Side-chain changes in a minibinder against ComK

The target was the competence protein ComK from Traorella, possibly a single domain of it.

Target sequence: MSMTHIFMIMGNENGCEIIYTQNHEVKIMKSKCRVNKMVYQMAHAYYRPVLPTLKLIKKIHGYSQKVPVLIEYDRLLLFPTISMKDPSCCWINYYCVADIKGNKEKTTIFFGEYSIVQKKYTQCWSCVLPIDKRVIRKQLQRCHEIHSQFRKDRIIELVEKEIHSKINV

Starting binder sequence: MNIDELSPQGAFIFAMELAEQLIEDPSKLEKFKSYYKEAKEKHDKDPYNEGATNVYKFMYRLSKIYGLEEAIKDLN

Predicted starting complex, target first:
Amino acid sequence: MSMTHIFMIMGNENGCEIIYTQNHEVKIMKSKCRVNKMVYQMAHAYYRPVLPTLKLIKKIHGYSQKVPVLIEYDRLLLFPTISMKDPSCCWINYYCVADIKGNKEKTTIFFGEYSIVQKKYTQCWSCVLPIDKRVIRKQLQRCHEIHSQFRKDRIIELVEKEIHSKINV
Amino acid sequence: MNIDELSPQGAFIFAMELAEQLIEDPSKLEKFKSYYKEAKEKHDKDPYNEGATNVYKFMYRLSKIYGLEEAIKDLN
């Protein structure tokens, strides 16, 4: 299987760039599509209805600005670094963040691929964003909460299926 | 390219690159159609072929988003 990990989608004045790994090599896909539209199209192509998902996240967690978007459980959960309407906004994949370092003026984000064998990230690439580390830390915490809520919902659904299966046996 | 081995994220990147190439260069039409036909045929033959199924579905959805439906109309 060809393993692909999207690290981030970086917005700029000319569109966006998707930074990803494929077979452990870092690659970049450039697009004239604006970054917020790219995230919407990605979610829509996965058959994830973005508006209902955002409404649910806002209702459960009370987030109103810079709301993360879960596209593929355990693989792709994107959070924006600044206003989603800003063409220079970056969307970062929570599942690929191995570490962050920085201060109130900038943050270095270390991206990696998670190794099940070693139970840790193998760092592959890093970038520096002119974003307060506290902002990035807050967004990571929001993603953790969203991931944890979705995990609870999956466990409940699986338990209900097991109960139903035993009744029909 | 062996589309059967693509993960969902790999299939999205692949389909998106094909769509962008066709938008920028109309001469890429036959390349776009050829991959769509291959992915759809593999999906129709085996819906559990996850790589081909994802490429087919992503190309279909992206065609609608980018207004490229005419490129694949006769293949549906």

Every structure and outcome below reflects how a prediction model saw the interface, and none was measured at the bench.

The first step combined p.Pro8Trp, p.Glu17Pro and p.Arg61Phe in the binder. Pro8 and Glu17, in its first helix, lay against the target's Tyr46 and Glu72 and against its Met29, respectively. Arg61, in the third helix, rested on target Ala45 and Tyr47. In this mutant, predicted target binding was diminished, so the starting sequence remained the working design. Trp8 reached target Met42 and Ile71 but left Glu72, Pro17 still met Met29, and Phe61 traded Tyr47 for His44. A mid-helix proline lacks the backbone hydrogen-bond donor a helix needs and may have contributed, though the changes could not be separated.

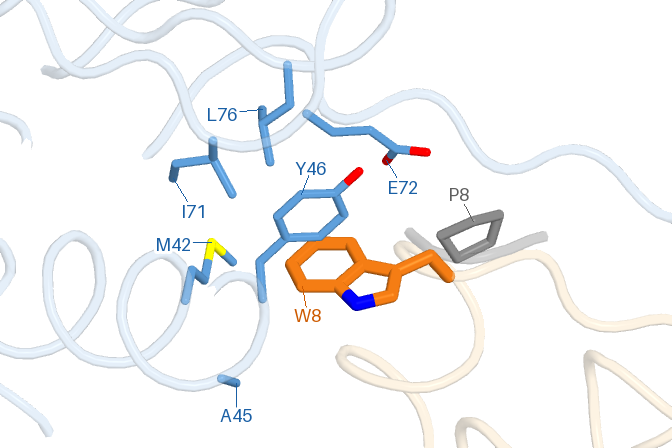
The p.Pro8Trp change near target Met42, Tyr46, Ile71 and Glu72, with the old side chain in gray, the new one in orange and target residues in blue. Each close-up shows one of several predicted models, with close polar atoms joined by dashes; the description keeps to bonds found in a majority of the models.

Next came p.Ser7Glu, p.Gln9Tyr and p.Phe12Leu. Ser7, in the binder's opening loop, shared a backbone hydrogen bond with target Ser2. In the first helix, Gln9 nestled against target Thr4, Ile6 and Leu76 and hydrogen-bonded to the backbone of Ile6 and Arg75, while Phe12 covered target Met38, Met42 and Ala45. From what the model said, the trio likely diminished binding severely, and it was dropped. The binder could no longer be placed reliably, leaving no contacts to read. Tyrosine may have been too bulky for the glutamine's niche, or leucine too small for the phenylalanine's hydrophobic patch.

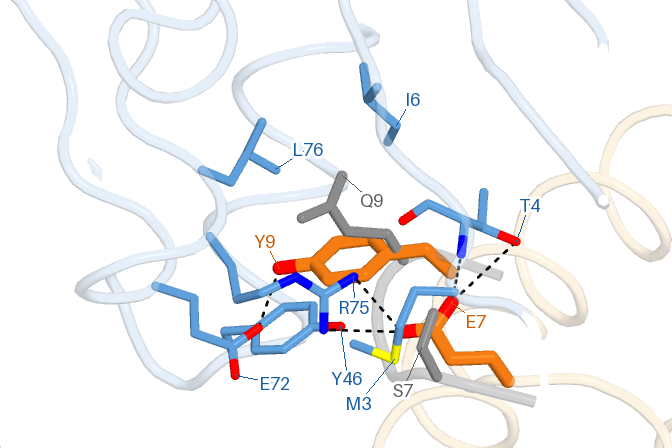
The p.Gln9Tyr and p.Ser7Glu changes with target Met3, Thr4, Ile6, Tyr46, Arg75 and Leu76.

The following step made p.Pro8Arg, p.Glu17Gln and p.Phe58Val. Pro8 had touched target Tyr46 and Glu72, Glu17 had touched Met29, and Phe58, in the binder's third helix, had leaned on target Ala45 and Tyr46. The computed annotation for this set was affinity-reducing, and the working design stood. Gln17 added a hydrogen bond to target Tyr20, but Arg8 kept only Tyr46 and Val58 merely grazed Ala45. Valine was probably too short to stand in for the ring, although it was not tested alone.

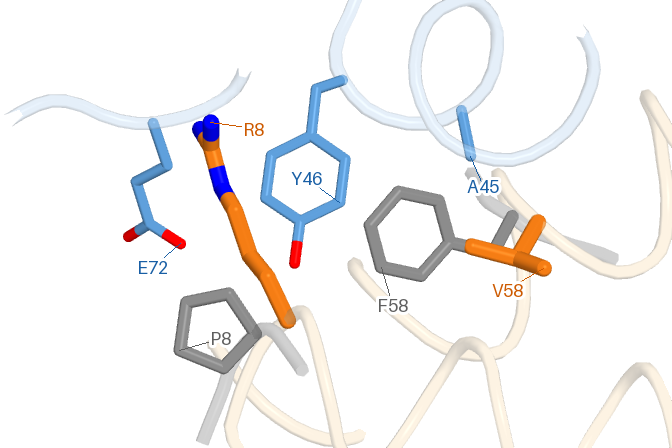
The p.Pro8Arg and p.Phe58Val changes beside target Ala45, Tyr46 and Glu72.

Then p.Glu5Lys, p.Ser7Asn and p.Ala19Ser were tried together. The binder's loop residues Glu5 and Ser7 each made a backbone hydrogen bond with target Ser2, and Ala19, in the first helix, had no consistent partner on the target. Owing to these changes, the modelled complex strengthened, and this became the working design. Lys5 kept its backbone bond and touched target Met1, while Ser19 stayed out of the interface. Asn7 lay along target Met3 and Thr4 and hydrogen-bonded to the Thr4 backbone. A short amide suits exposed backbone at a strand edge, which made Asn7 a plausible contributor, but the credit belonged to the group.

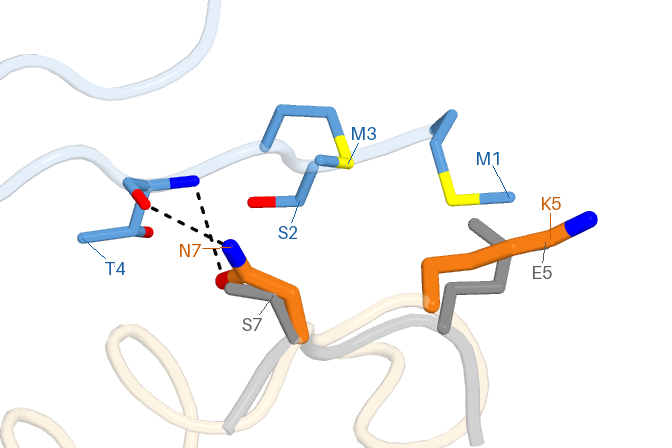
The p.Ser7Asn and p.Glu5Lys changes alongside target Met1, Ser2, Met3 and Thr4.

On that background came p.Leu6Pro, p.Asn7Phe and p.Arg61Phe. Binder Leu6 had only brushed target Ser2 and Gln22, and Asn7 held Met3 and Thr4. Arg61 lay on target Ala45 and Tyr47 and hydrogen-bonded to the Ala45 backbone. The predicted outcome was a large loss of binding, and nothing was kept. The binder shifted position: Pro6 had no lasting contact, Phe7 scarcely reached Ser2, and Phe61 ended up against target Cys33, Lys37 and Gln41. Phenylalanine side chains cannot make the hydrogen bonds that Asn7 and Arg61 had supplied, which may have loosened both regions.

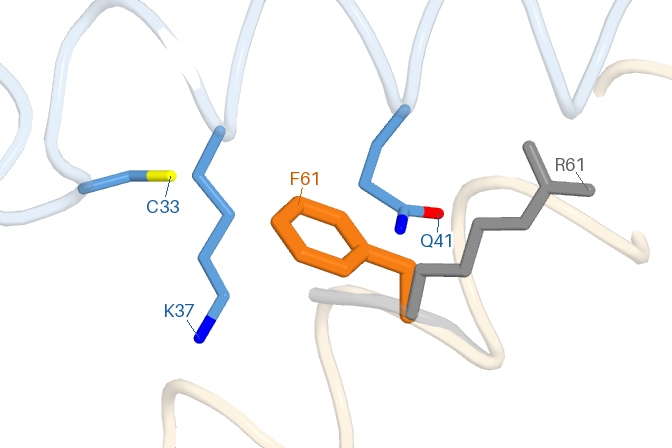
The p.Arg61Phe change near target Cys33, Lys37 and Gln41, with the old binder superimposed on the new pose.

Another step brought p.Gly10Asn, p.Met16Trp and p.Ile65Leu. In the binder's first helix, Gly10 skimmed target Thr4 and Met16 sat against Met29 and Met38. Ile65, in the third helix, rested on target Gln41. Predicted target binding was sharply diminished in this mutant, which was set aside. Trp16 kept both methionines, added target Cys33 and Gln41, and hydrogen-bonded to Ser31. Asn10 met target Gln22, and Leu65 made only faint contact with Gln41 and His44. Meanwhile, binder Lys5, Asn7 and Gln9 lost interactions with target Ser2, Met3 and Thr4, respectively. The added bulk may have pried that end of the interface away.

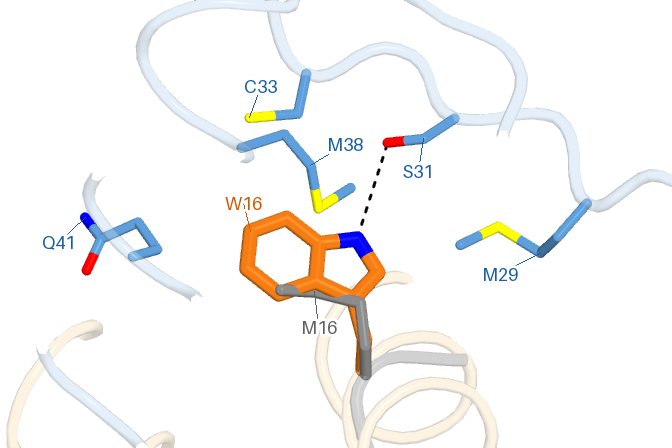
The p.Met16Trp change among target Met29, Ser31, Cys33, Met38 and Gln41.

The change p.Gln9His was then made alone, replacing the binder glutamine that fitted against target Thr4, Ile6 and Leu76 and bonded to the Ile6 backbone. Going by the model, it likely diminished binding a great deal, so Gln9 stayed. His9 retained those interactions and also touched target Arg75, while binder Asn7 lost Met3. The contacts hardly explained so large a drop. Possibly the site needed the reach and flexibility of glutamine's amide, which a rigid ring could not reproduce.

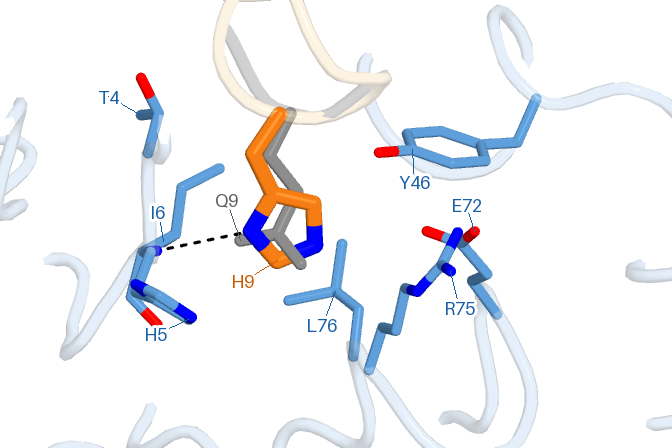
The p.Gln9His change surrounded by target Thr4, His5, Ile6, Tyr46, Arg75 and Leu76.

Also tested alone was p.Phe58Asn, at the binder ring lying on target Ala45 and Tyr46. Its computed annotation was strongly affinity-reducing, and Phe58 was retained. Asn58 barely reached Ala45, and neighboring binder Arg61 lost both its Ala45 backbone bond and its Tyr47 contact. As with the earlier valine, a smaller side chain left Tyr46 untouched. This suggested that the ring both covered a nonpolar surface and helped seat the third helix.

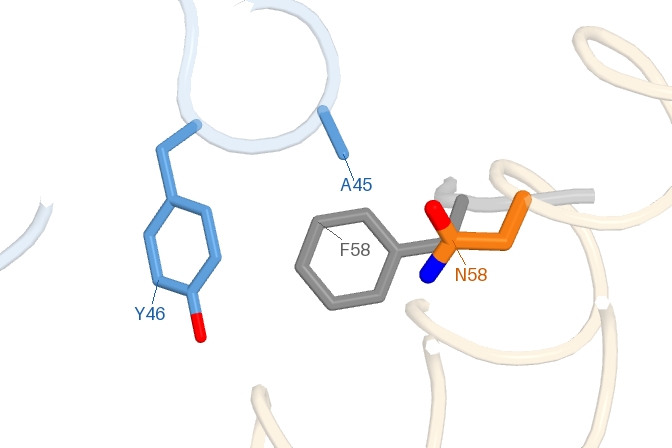
The p.Phe58Asn change facing target Ala45 and Tyr46.

The next step joined p.Glu17Tyr, p.Glu20Met and p.Arg61Phe. Binder Glu17 had touched target Met29, Glu20 in the same helix had hydrogen-bonded to Ser31, and Arg61 had engaged Ala45 and Tyr47. With these changes, the modelled complex weakened greatly, and the working design was unchanged. The binder moved, leaving Tyr17 and Met20 in only glancing contact with Met29 and Ser31, and Phe61 against target Gln41, His44 and Ala45. Giving up hydrogen bonds on both helices was a plausible cause. Phe61 had again accompanied a loss, though never on its own.

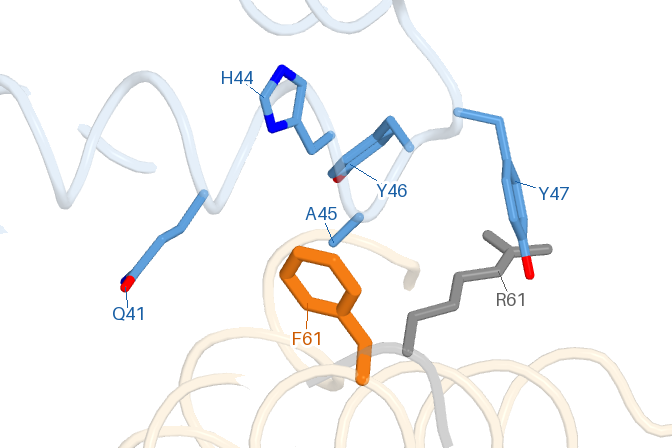
The p.Arg61Phe change with target Gln41, His44, Ala45, Tyr46 and Tyr47.

Then came p.Tyr66Arg, at a third-helix binder residue that hydrogen-bonded to target Gln41. The predicted outcome was a gain in binding, and Arg66 entered the working design. It kept the hydrogen bond and also lay against Gln41. Binder Leu62 gained contact with target Ala45, while Phe12 and Ile13 lost Met38 and Met29, respectively. The long, flexible arginine may have fitted the glutamine better than a stiff ring, letting the third helix settle against the target's helix.

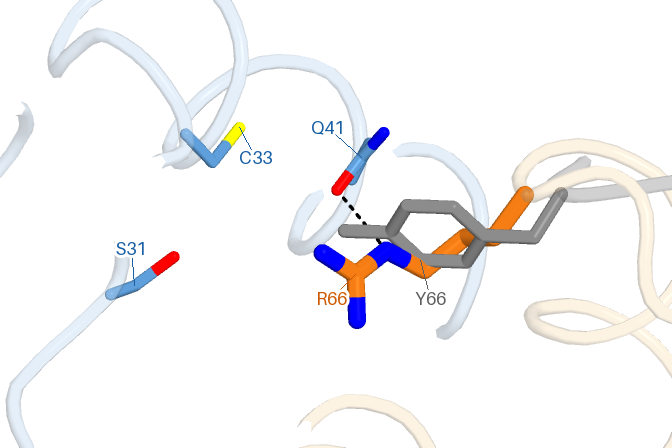
The p.Tyr66Arg change near target Ser31, Cys33 and Gln41.

After that, p.Glu17Arg, p.Phe58Tyr and p.Arg66Ala were combined. Binder Glu17 now only brushed target Met29, Phe58 covered Ala45 and Tyr46, and Arg66 held Gln41. This mutant's predicted target binding was much diminished, and it was discarded. Arg17 touched Met29 and hydrogen-bonded to target Tyr20, Tyr58 kept the old ring's partners, and Ala66 had no stable contact. Losing the hold on Gln41 was the most visible cost, but the extra hydroxyl at position 58 or the charge reversal at 17 could also have mattered.

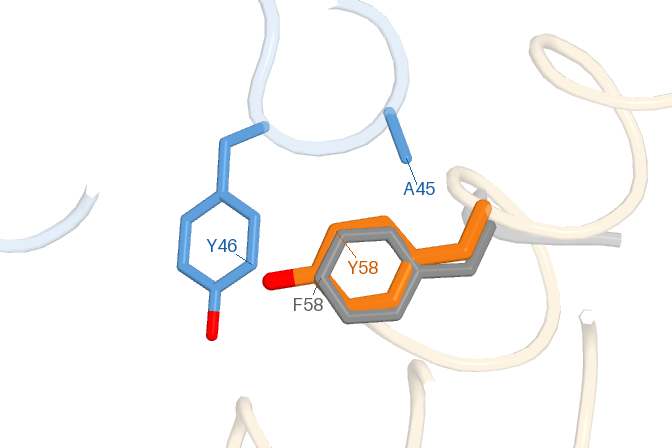
The p.Phe58Tyr change beside target Ala45 and Tyr46.

The single change p.Lys5Val altered the binder loop residue whose backbone paired with target Ser2. By the model's account, it likely had no real effect on binding, and Lys5 stayed. Val5 preserved the backbone bond and touched target Met1 and Ser2. A main-chain interaction can survive very different side chains, so lysine's charge appeared unnecessary.

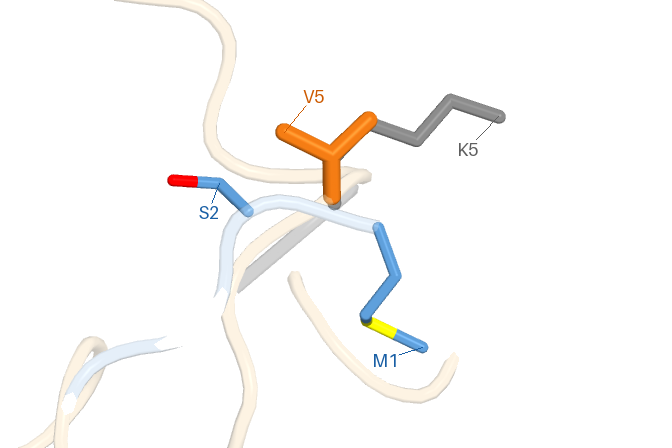
The p.Lys5Val change next to target Met1 and Ser2.

Next door, p.Leu6Met replaced a binder leucine in light contact with target Met1 and Ser2. The computed annotation was roughly affinity-neutral, and the change was not adopted. Met6 just brushed Ser2. Exchanging similar hydrophobic side chains at the fringe of the interface presumably altered little.

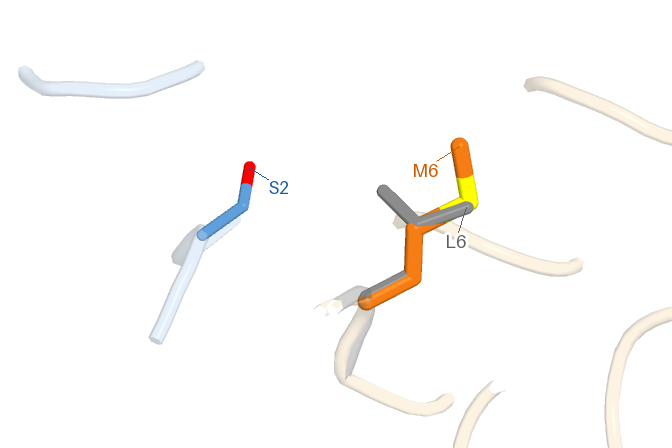
The p.Leu6Met change near target Ser2.

A further step made p.Asn7Thr, p.Glu20His and p.Ile65Asn. Binder Asn7 had touched target Met3 and Thr4 and bonded to the backbone of Ser2 and Thr4. Glu20 had bonded to target Ser31, and Ile65 had rested on Gln41 and His44. Owing to this set, the complex was predicted to weaken, and it was not kept. Thr7 touched target Met1 and Met3 without those hydrogen bonds, whereas His20 kept the Ser31 bond and added Met29. Asn65 hydrogen-bonded to His44, but binder Leu62 lost Ala45 and Arg66 lost its Gln41 bond. A looser loop or poorer third-helix packing could have been responsible.

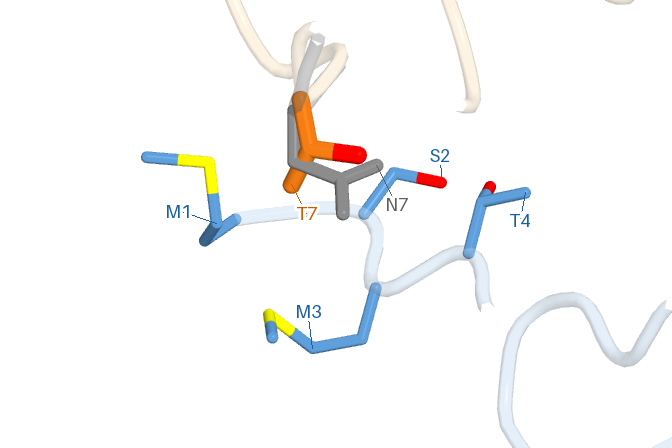
The p.Asn7Thr change along target Met1, Ser2, Met3 and Thr4.

Then p.Leu6Phe, p.Asn7His and p.Gln9Ala were introduced. Binder Leu6 had skimmed target Met1 and Ser2, Asn7 had bonded to Ser2 and Thr4, and Gln9 had bonded to the backbone of Ile6 and Arg75 beside Thr4 and Leu76. The modelled outcome was a heavy loss of binding, so the working design held. Phe6 grazed target Gln22, and His7 touched Met1 and Met3 without hydrogen bonding. Ala9 still met Thr4 and Ile6 and bonded to target Tyr46 through its own backbone, but no longer reached Leu76. Removing both amides probably undid the attachment to the target's backbone.

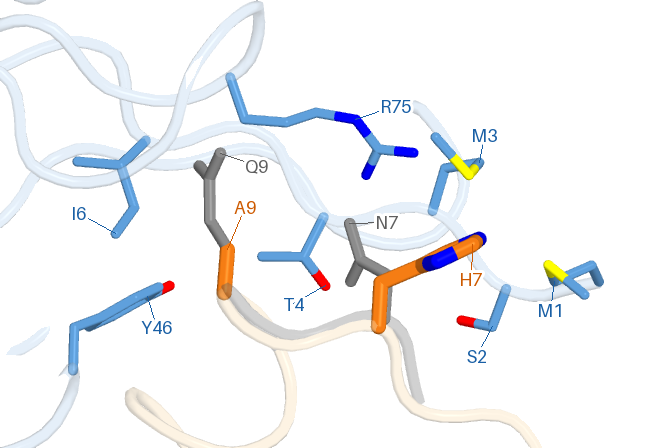
The p.Gln9Ala and p.Asn7His changes with target Ser2, Met3, Thr4, Ile6, Tyr46 and Arg75.

The change p.Glu20Asp shortened the binder side chain that touched and hydrogen-bonded to target Ser31. In this mutant, predicted target binding was essentially preserved, and Glu20 stayed. Asp20 still made the bond, so either carboxylate seemed adequate. Binder Arg66 lost its hydrogen bond to target Gln41 as other contacts appeared, hinting that this bond was not the whole of the arginine's value.

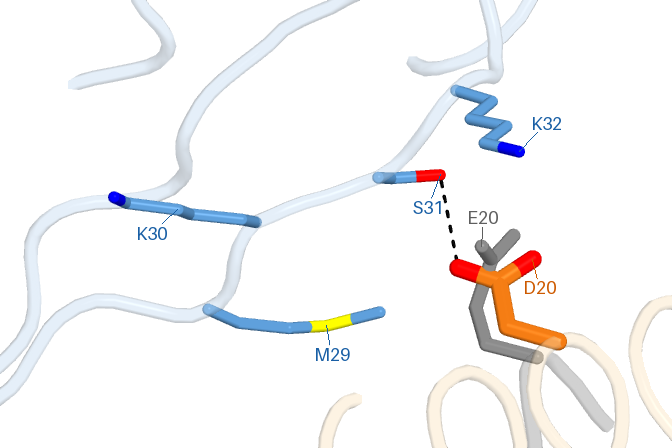
The p.Glu20Asp change beside target Met29, Lys30, Ser31 and Lys32.

The best design overall carried p.Glu5Lys, p.Ser7Asn, p.Ala19Ser and p.Tyr66Arg. It was predicted to bind far better than the starting sequence, with a confidently modelled interface.

Final binder sequence: MNIDKLNPQGAFIFAMELSEQLIEDPSKLEKFKSYYKEAKEKHDKDPYNEGATNVYKFMYRLSKIRGLEEAIKDLN

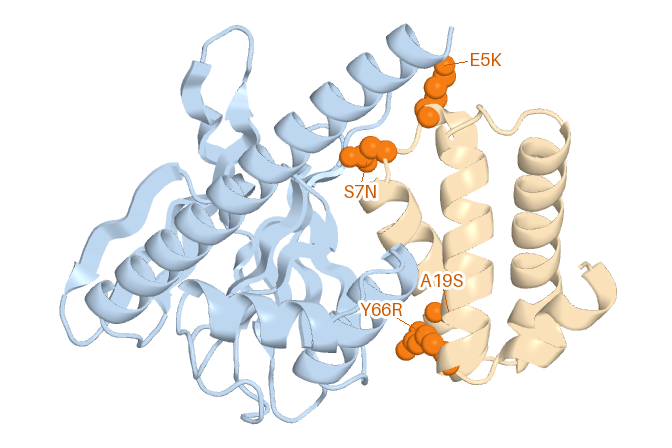
The whole final complex, with the target in pale blue, the binder in pale orange and side chains that differ from the start as orange spheres.

For this target, the predictions favored a binder that offered amides to the exposed backbone near the start of the target chain and hydrophobic side chains to the nearby helix. Single changes gave the firmest evidence: glutamine at binder position 9 against target Ile6 and Arg75, phenylalanine at 58 over target Ala45 and Tyr46, and arginine at 66 against target Gln41.

Less directly, they favored binder Asn7 for the target's Thr4 backbone, Arg61 for Ala45 and Tyr47, and Ile65 for Gln41 and His44. Binder Pro8, Phe12, Ile13 and Met16 supplied hydrophobic cover for target Tyr46, Met42, Ile6 and Met29, respectively. At the edge, either acid at binder position 20 served target Ser31, and binder Glu24 formed a salt bridge with target Lys32. Binder positions 5 and 6 tolerated valine and methionine, respectively.

The predictions argued against replacing binder Gln9 or shrinking Phe58 and, from combined changes only, against rings at positions 7 and 61, tryptophan at 16, alanine at 66 and proline in the middle of the first helix. Extra contacts from a larger side chain were no guarantee of better predicted binding.